Side-chain swaps in a minibinder for a C-deglycosylation enzyme beta subunit

A loop tyrosine, the second of an adjacent pair, meets both helices of the 63-residue minibinder studied here. It belongs to the target, the beta subunit of a C-deglycosylation enzyme from the Bacteroidota/Chlorobiota group. All structures below are computed models, and the binding outcomes are predicted from them rather than measured.

Target sequence: MFEKYMIVENDAENIIENGKVTAFKFGARLPYYRGIALSLVEDIVIKVDGEDVPRETIKFSAHGNTYTLKEMETETEDRWNMGEVAYITVEKEGGLPKGEHKVFMLLNMRIAYLPFPSIRKSEKTVAIA

Starting binder: SRKELLRRLKEKKKYLREFGEKEEDYKQNREEFGDDMTEGIIVIAQKDMAVIRIMIEMIKELL

Predicted complex (target, then binder):
Amino acid sequence: MFEKYMIVENDAENIIENGKVTAFKFGARLPYYRGIALSLVEDIVIKVDGEDVPRETIKFSAHGNTYTLKEMETETEDRWNMGEVAYITVEKEGGLPKGEHKVFMLLNMRIAYLPFPSIRKSEKTVAIA
Amino acid sequence: SRKELLRRLKEKKKYLREFGEKEEDYKQNREEFGDDMTEGIIVIAQKDMAVIRIMIEMIKELL
């Protein structure tokens, strides 16, 4: 249902710093009907081509700010808004090879008024140019 | 306690009211998000509110 919109189509690229490819990123949409504070994003799990991405290499960017997953744990002022595209960056020397890659993302969100977390998963093929 | 149950009941009813207001906004903004994405969001919200309605009934049974 909404899961096919979680990973933004055609919005993935390698990141170049000082002439070197140091990461790749892709766009992500909040799969929820209201915005949430970043501290309520309990976990982001990424796999690329079936391989797990280490948590410490994952960063979240929105509104000109970039956070590690650990930094998000205490970020109560910044939010991921409904329908808003944020960027997930994975630090990886050399980034991803050109071509198509299968990206899996699981979002675990804490919803205060529910007795269980909201967990959403998506997998989409993205192209690195 | 009864006081705590009444507080929880009031809180759950508040969430349902706030959702009702937002659901109507989503339907009105269908042009921005498109039909399929909007329906996906509404389904997520409707499932969550169904859970809250059950919690309300459970609280009422304890009062």

Each design makes one or more swaps in the working design, meaning the best binder so far. Target residues are always identified as such, and all others belong to the binder.

Ile41, on helix 2, rests against target Phe2 and Tyr33, while Lys12 and Glu18, on helix 1, graze target Tyr113 and Arg34 respectively. Is combining Lys12Tyr, Glu18Tyr and Ile41Arg likely to harm binding?

Prediction: Yes, likely harmful, so the starting binder stays. The variant has no reliable modelled placement. Putting a charged arginine among aromatic rings may be costly, but its effect cannot be separated from those of the other swaps.

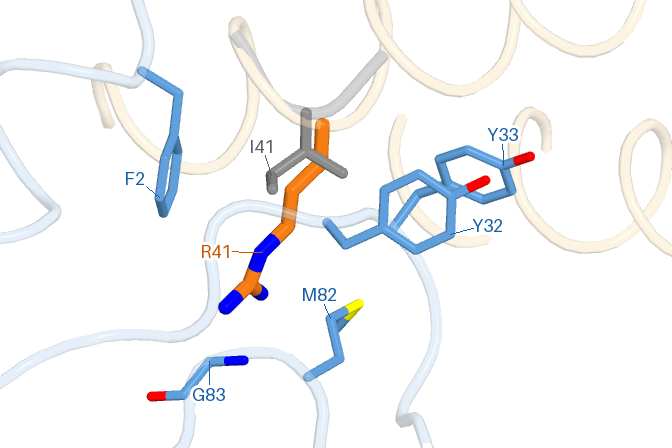
Ile41Arg is overlaid on the earlier pose near target Phe2, Tyr33 and Met82, with the old side chain gray, the new one orange and target residues blue. In every panel, a dashed line is a polar contact in that particular model; only those that persist from model to model count as bonds in the text.

Asp36, on helix 2, forms a salt bridge with target Lys4 and lies against target Tyr5, to which it hydrogen-bonds. Does Asp36Glu favour binding or disfavour it?

Prediction: Disfavours it, and Asp36 is kept. The new contacts are uncertain. Since the charge is unchanged, glutamate's extra methylene may carry the carboxylate out of register with its partners.

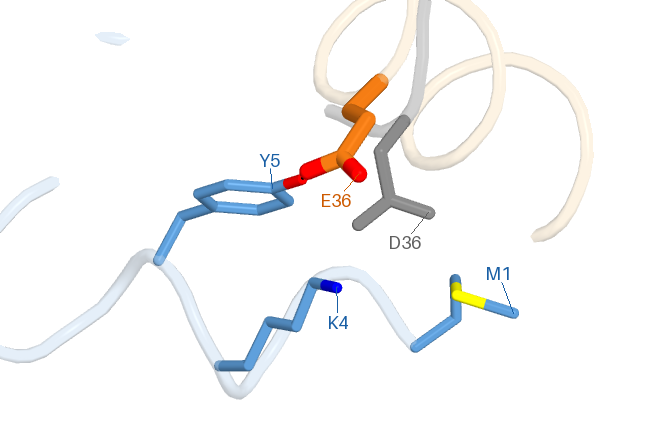
Asp36Glu is shown with target Met1, Lys4 and Tyr5.

Ile44, midway along helix 2, nestles against target Tyr32, Tyr33 and Arg120. Claim: the Ile44Gln variant and the working design are expected to bind about equally. True or false?

Prediction: False; the variant is expected to bind worse and is set aside. No dependable complex emerges. A flexible polar amide is probably a poor substitute for a branched hydrocarbon against these rings.

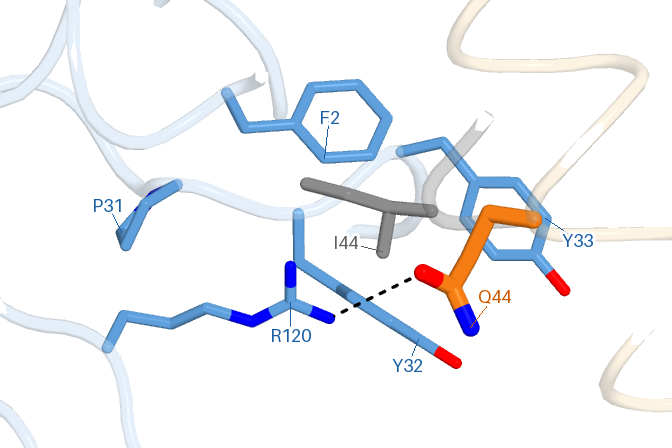
Ile44Gln appears among target Phe2, Tyr32, Tyr33 and Arg120.

Val43, on helix 2, only brushes target Met1. Does Val43Glu affect how the binder binds the target?

Prediction: It seems to: computed binding improves, and Glu43 joins the working design. The glutamate also makes only glancing contact with target Met1, so the contacts do not explain the gain.

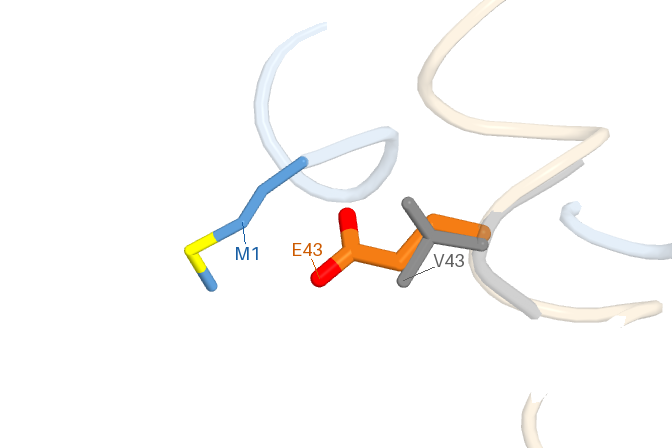
Val43Glu is drawn beside target Met1.

Tyr15, on helix 1, leans on target Tyr113. If the working design acquires Tyr15Asn, which way does binding move?

Prediction: Sharply downward, most likely, so the swap is not taken up. The model cannot place this variant with confidence. In this sequence, the ring contact may supply support that the small asparagine cannot replace.

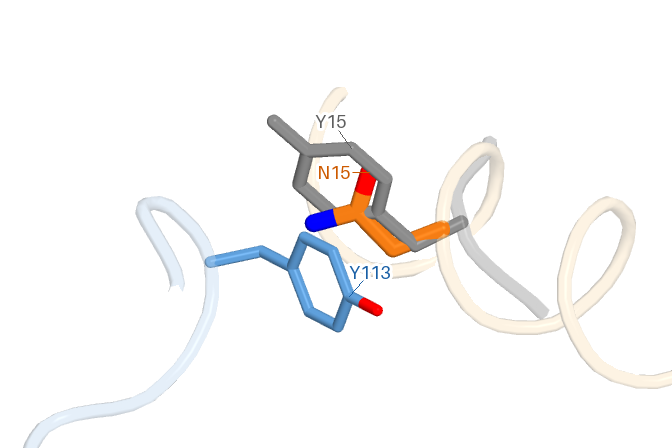
Tyr15Asn is overlaid on the earlier pose beside target Tyr113.

Ile41 lies against target Phe2 and Tyr33. What is the verdict on Ile41Phe?

Prediction: Favourable: modelled binding improves, and Phe41 is carried forward. It keeps those partners and reaches target Tyr32 and Met82, while binder Ile44 gains contact with target Phe2. The larger ring appears to fill this largely aromatic patch more completely.

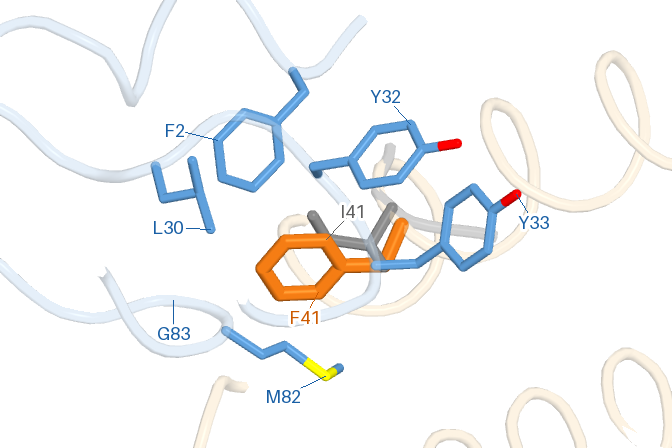
Ile41Phe is shown among target Phe2, Tyr32, Tyr33 and Met82.

Tyr15 touches target Tyr113, the binder's loop residue Phe33 covers target Met82 and Gly83, and Ile44 meets target Phe2, Tyr32, Tyr33 and Arg120. Are Tyr15Asp, Phe33Gln and Ile44Met together likely to harm binding?

Prediction: Yes, likely very harmful, and none is kept. There is no trustworthy pose to inspect. Replacing rings with polar groups while making position 44 more flexible could loosen several areas at once, though no single swap can be blamed.

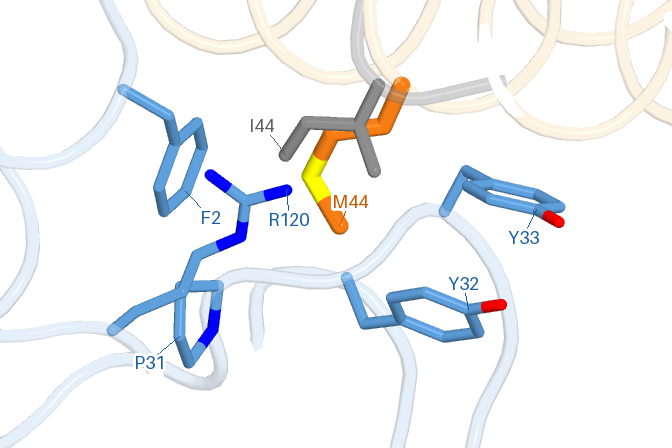
Ile44Met is overlaid on the earlier pose near target Phe2, Tyr32, Tyr33 and Arg120.

Phe19, on helix 1, sits against target Tyr33. Does Phe19Trp favour binding or disfavour it?

Prediction: Strongly disfavours it, so Phe19 remains. How the variant sits on the target is unresolved. Both side chains are aromatic, which suggests that the bulkier indole is the wrong size or shape for this space.

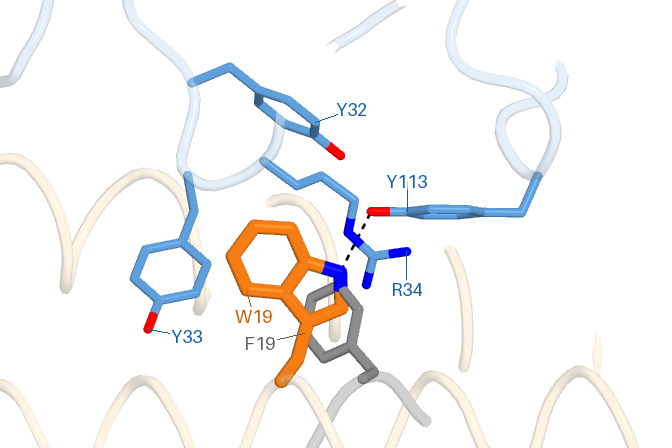
Phe19Trp appears with target Tyr32, Tyr33, Arg34 and Tyr113.

Tyr15 still rests on target Tyr113, whereas Tyr26 on helix 1 and Lys47 on helix 2 have no consistent target partner in the working design. Claim: a variant with Tyr15Asn, Tyr26Leu and Lys47Glu is expected to bind about as well as the working design. True or false?

Prediction: False; the variant is expected to bind better, and all three swaps are adopted. Asn15 scarcely reaches target Tyr113, but Leu26 meets target Met82 and Glu47 forms a salt bridge with target Arg120. Elsewhere, Lys12 hydrogen-bonds to the backbone of target Tyr113, Phe19 contacts target Arg34, and Lys22 contacts target Tyr33. Tyr15Asn fares badly alone, so its effect seems to be offset or altered by the accompanying swaps or by Phe41. None can be given sole credit.

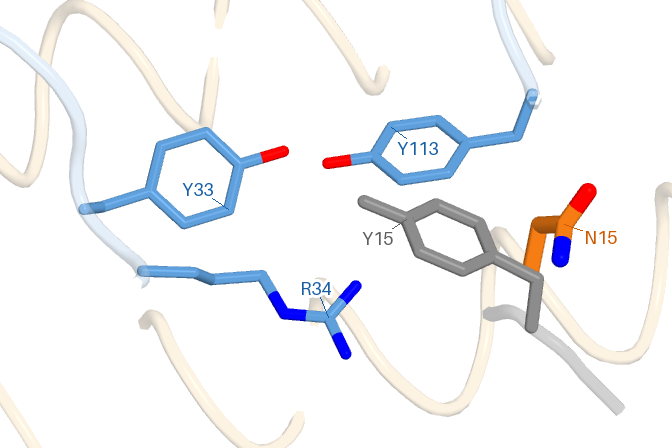
Tyr15Asn is shown near target Tyr33, Arg34 and Tyr113.

Phe33, in the loop between the binder's helices, lies over target Met82 and Gly83. Does Phe33Met affect binding?

Prediction: It seems to: computed binding weakens greatly, and Phe33 stays. Methionine finds no lasting contact, Lys22 loses contact with target Met82, and Asp36 loses its bonds to target Lys4 and Tyr5. The flat, rigid ring may help seat this whole end of the binder.

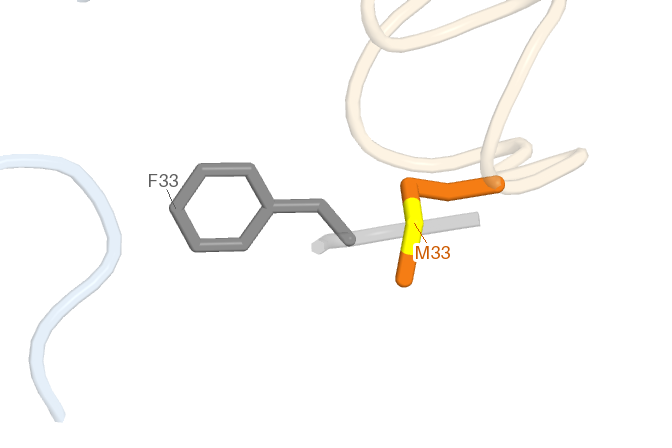
Phe33Met is shown with the old binder overlaid on the new pose and no target residue near enough to draw.

Ala45, on helix 2, touches target Tyr33. Supposing the working design acquires Ala45Leu, in which direction does binding move?

Prediction: Upward, most likely, and Leu45 is retained. It contacts the same tyrosine, although Phe19 parts from target Arg34 and Lys22 no longer rests on target Tyr33. Leucine plausibly covers more of the ring than a methyl group can.

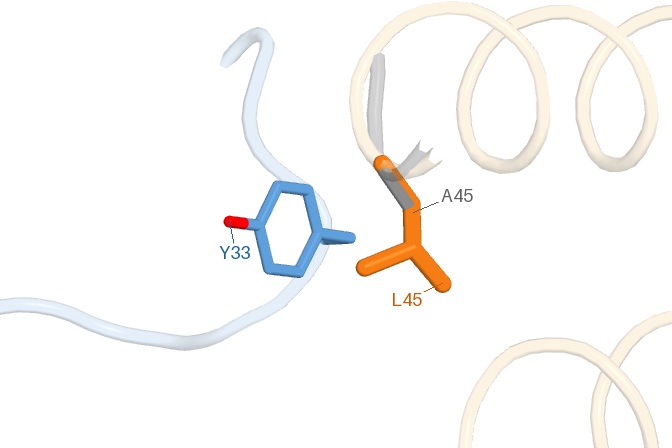
Ala45Leu is drawn next to target Tyr33.

Ile44 remains tucked against target Phe2, Tyr32, Tyr33 and Arg120. What is the verdict on Ile44Glu?

Prediction: Unfavourable, with much weaker modelled binding, so the swap is dropped. Glutamate still touches target Tyr33 and forms a salt bridge with target Arg120, but leaves target Phe2 and Tyr32. The bonds from Lys12 to target Tyr113 and from Asp36 to target Lys4 and Tyr5 also disappear. A charge pair apparently cannot repay the lost nonpolar packing.

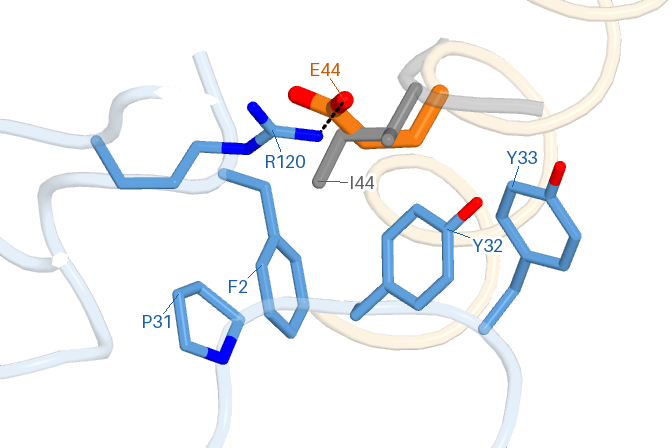
Ile44Glu appears with target Phe2, Tyr32, Tyr33 and Arg120.

Asp48, on helix 2, hydrogen-bonds to target Tyr32 and Tyr33 and presses against target Tyr33 and Leu114. Is Asp48Tyr likely to harm binding?

Prediction: Yes, likely very harmful, and Asp48 is kept. The new tyrosine contacts target Tyr32, Tyr33, Ile111, Tyr113 and Leu114, and hydrogen-bonds to target Ser118 and Arg120. Yet the original hydrogen bonds are gone and, among other shifts, Phe41 leaves target Gly83 and Ile44 leaves target Tyr33. A compact acceptor for the paired tyrosines seems to matter more than a wide spread of contacts.

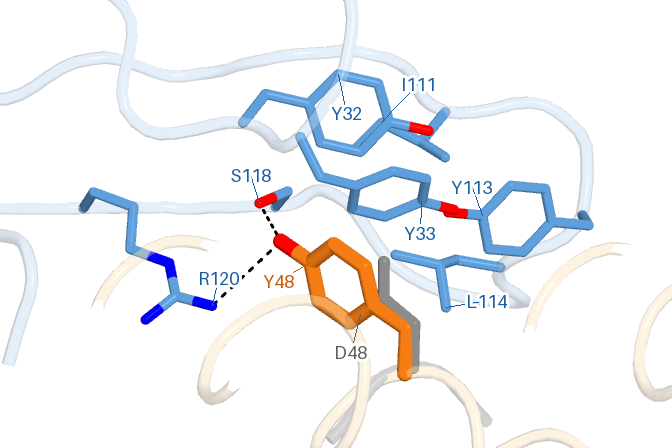
Asp48Tyr is shown among target Tyr32, Tyr33, Leu114, Ser118 and Arg120.

The branched side chain of Ile44 spans target Phe2, Tyr32, Tyr33 and Arg120. Does Ile44Gly favour binding or disfavour it?

Prediction: Disfavours it heavily, leaving the working design unchanged. Glycine just skims target Tyr33, and Asp36 again loses its bonds to target Lys4 and Tyr5. Removing the side chain probably leaves a gap and may also destabilise the helix.

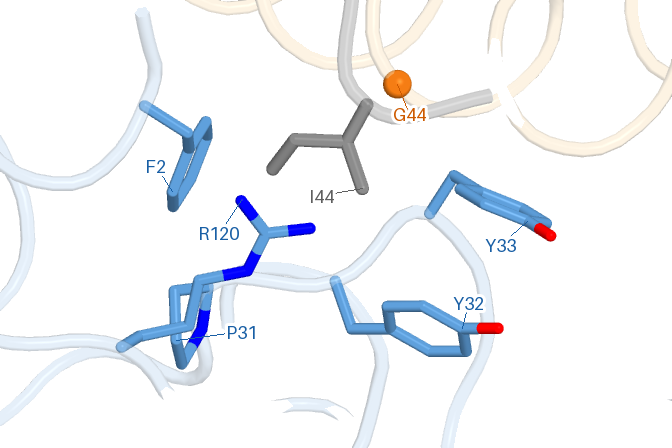
Ile44Gly is drawn with target Phe2, Tyr32, Tyr33 and Arg120.

Glu47 makes a salt bridge with target Arg120. Claim: the Glu47Ala variant and the working design are expected to bind about equally. True or false?

Prediction: True, about equally in the model, and Glu47 stays. Alanine has no persistent partner, while Phe19 gains contact with target Tyr33. The salt bridge may be worth little on balance, as is common where water competes for the charges, or the new contact may compensate.

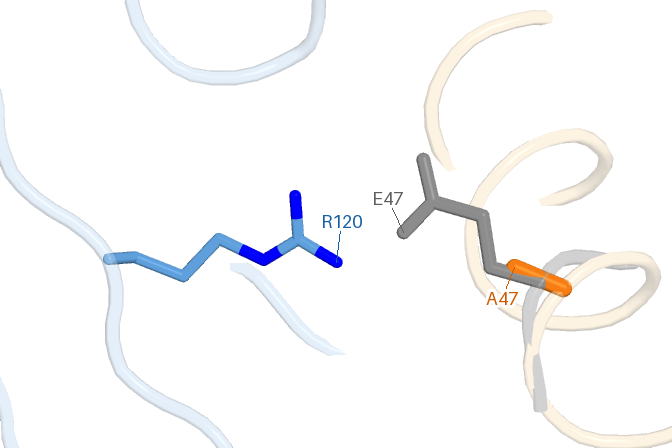
Glu47Ala appears beside target Arg120.

Asp36 bonds to target Lys4 and Tyr5, Ile44 fits against target Phe2, Tyr32, Tyr33 and Arg120, and Ile52, farther along helix 2, grazes target Tyr113 and Leu114. Do Asp36Met, Ile44Phe and Ile52Met together affect binding?

Prediction: They seem to: computed binding weakens greatly, and none is adopted. Met36 touches target Tyr5 without the polar bonds, Phe44 trades target Tyr32 for target Pro31, and Met52 rests on target Tyr113. Lys12 loses its hydrogen bond, and Phe33 and Phe41 lose contact with target Gly83. The missing carboxylate and added bulk are plausible causes, but this design does not separate them.

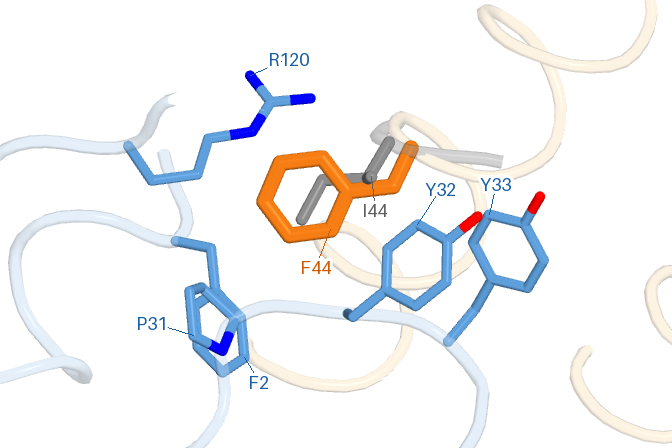
Ile44Phe is shown near target Phe2, Pro31, Tyr32, Tyr33 and Arg120.

On helix 2, Glu39 has no regular target contact, Leu45 meets target Tyr33, and Met55 lies on target Pro115. If the working design acquires Glu39Gln, Leu45Ala and Met55Gln, which way does binding move?

Prediction: Far downward, most likely, so the swaps are discarded. Gln39 stays unengaged, Ala45 and Gln55 keep the same partners, and Lys22 settles against target Tyr33. These contacts do little to explain so large a drop. Undoing Ala45Leu probably contributes, and a polar amide may suit the proline less well than methionine does.

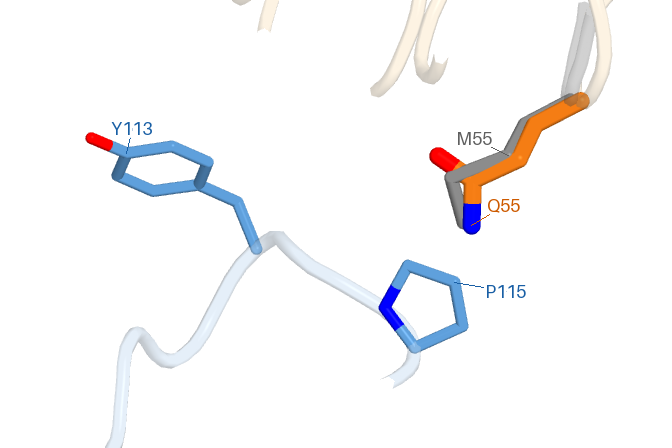
Met55Gln is drawn with target Tyr113 and Pro115.

The best design overall carries Tyr15Asn, Tyr26Leu, Ile41Phe, Val43Glu, Ala45Leu and Lys47Glu. It is predicted to bind far better than the starting binder, and its interface is modelled with confidence.

Final binder: SRKELLRRLKEKKKNLREFGEKEEDLKQNREEFGDDMTEGFIEILQEDMAVIRIMIEMIKELL

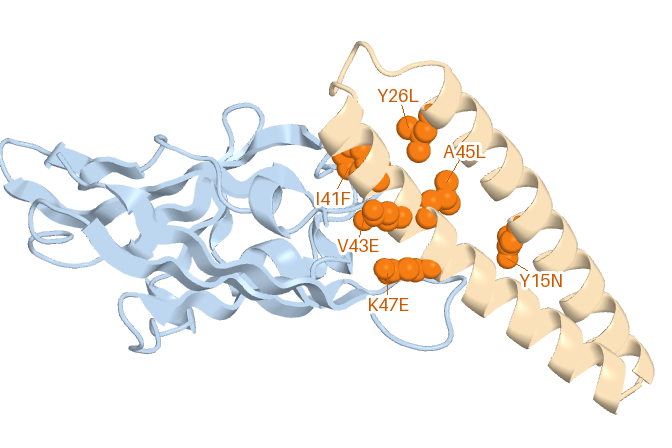
The whole final complex shows the target in pale blue, the binder in pale orange and the side chains that differ from the start as orange spheres.

The predictions favour a closely fitted nonpolar surface around target Tyr33 and its aromatic neighbours, with phenylalanine at binder position 41, isoleucine at 44 and leucine at 45. They also favour phenylalanine at 33, over target Met82 and Gly83, and short acidic side chains at 36, for target Lys4 and Tyr5, and at 48, for target Tyr32 and Tyr33.

In the final model, Phe19, Val51 and Met55 add nonpolar contact along the target loop from Tyr113 to Phe116. Binder Lys12, Lys22 and Glu43 hydrogen-bond to the target backbone at Tyr113, Tyr33 and Met1 respectively. Position 47 accepts alanine about as well as glutamate, and asparagine at 15 appears in an improved design only alongside other swaps.

The predictions argue against polar residues or glycine at 44, methionine at 33, a longer acid at 36, tryptophan at 19 and tyrosine at 48. They favour preserving the nonpolar fit and the aspartates' bonds over adding contacts at their expense.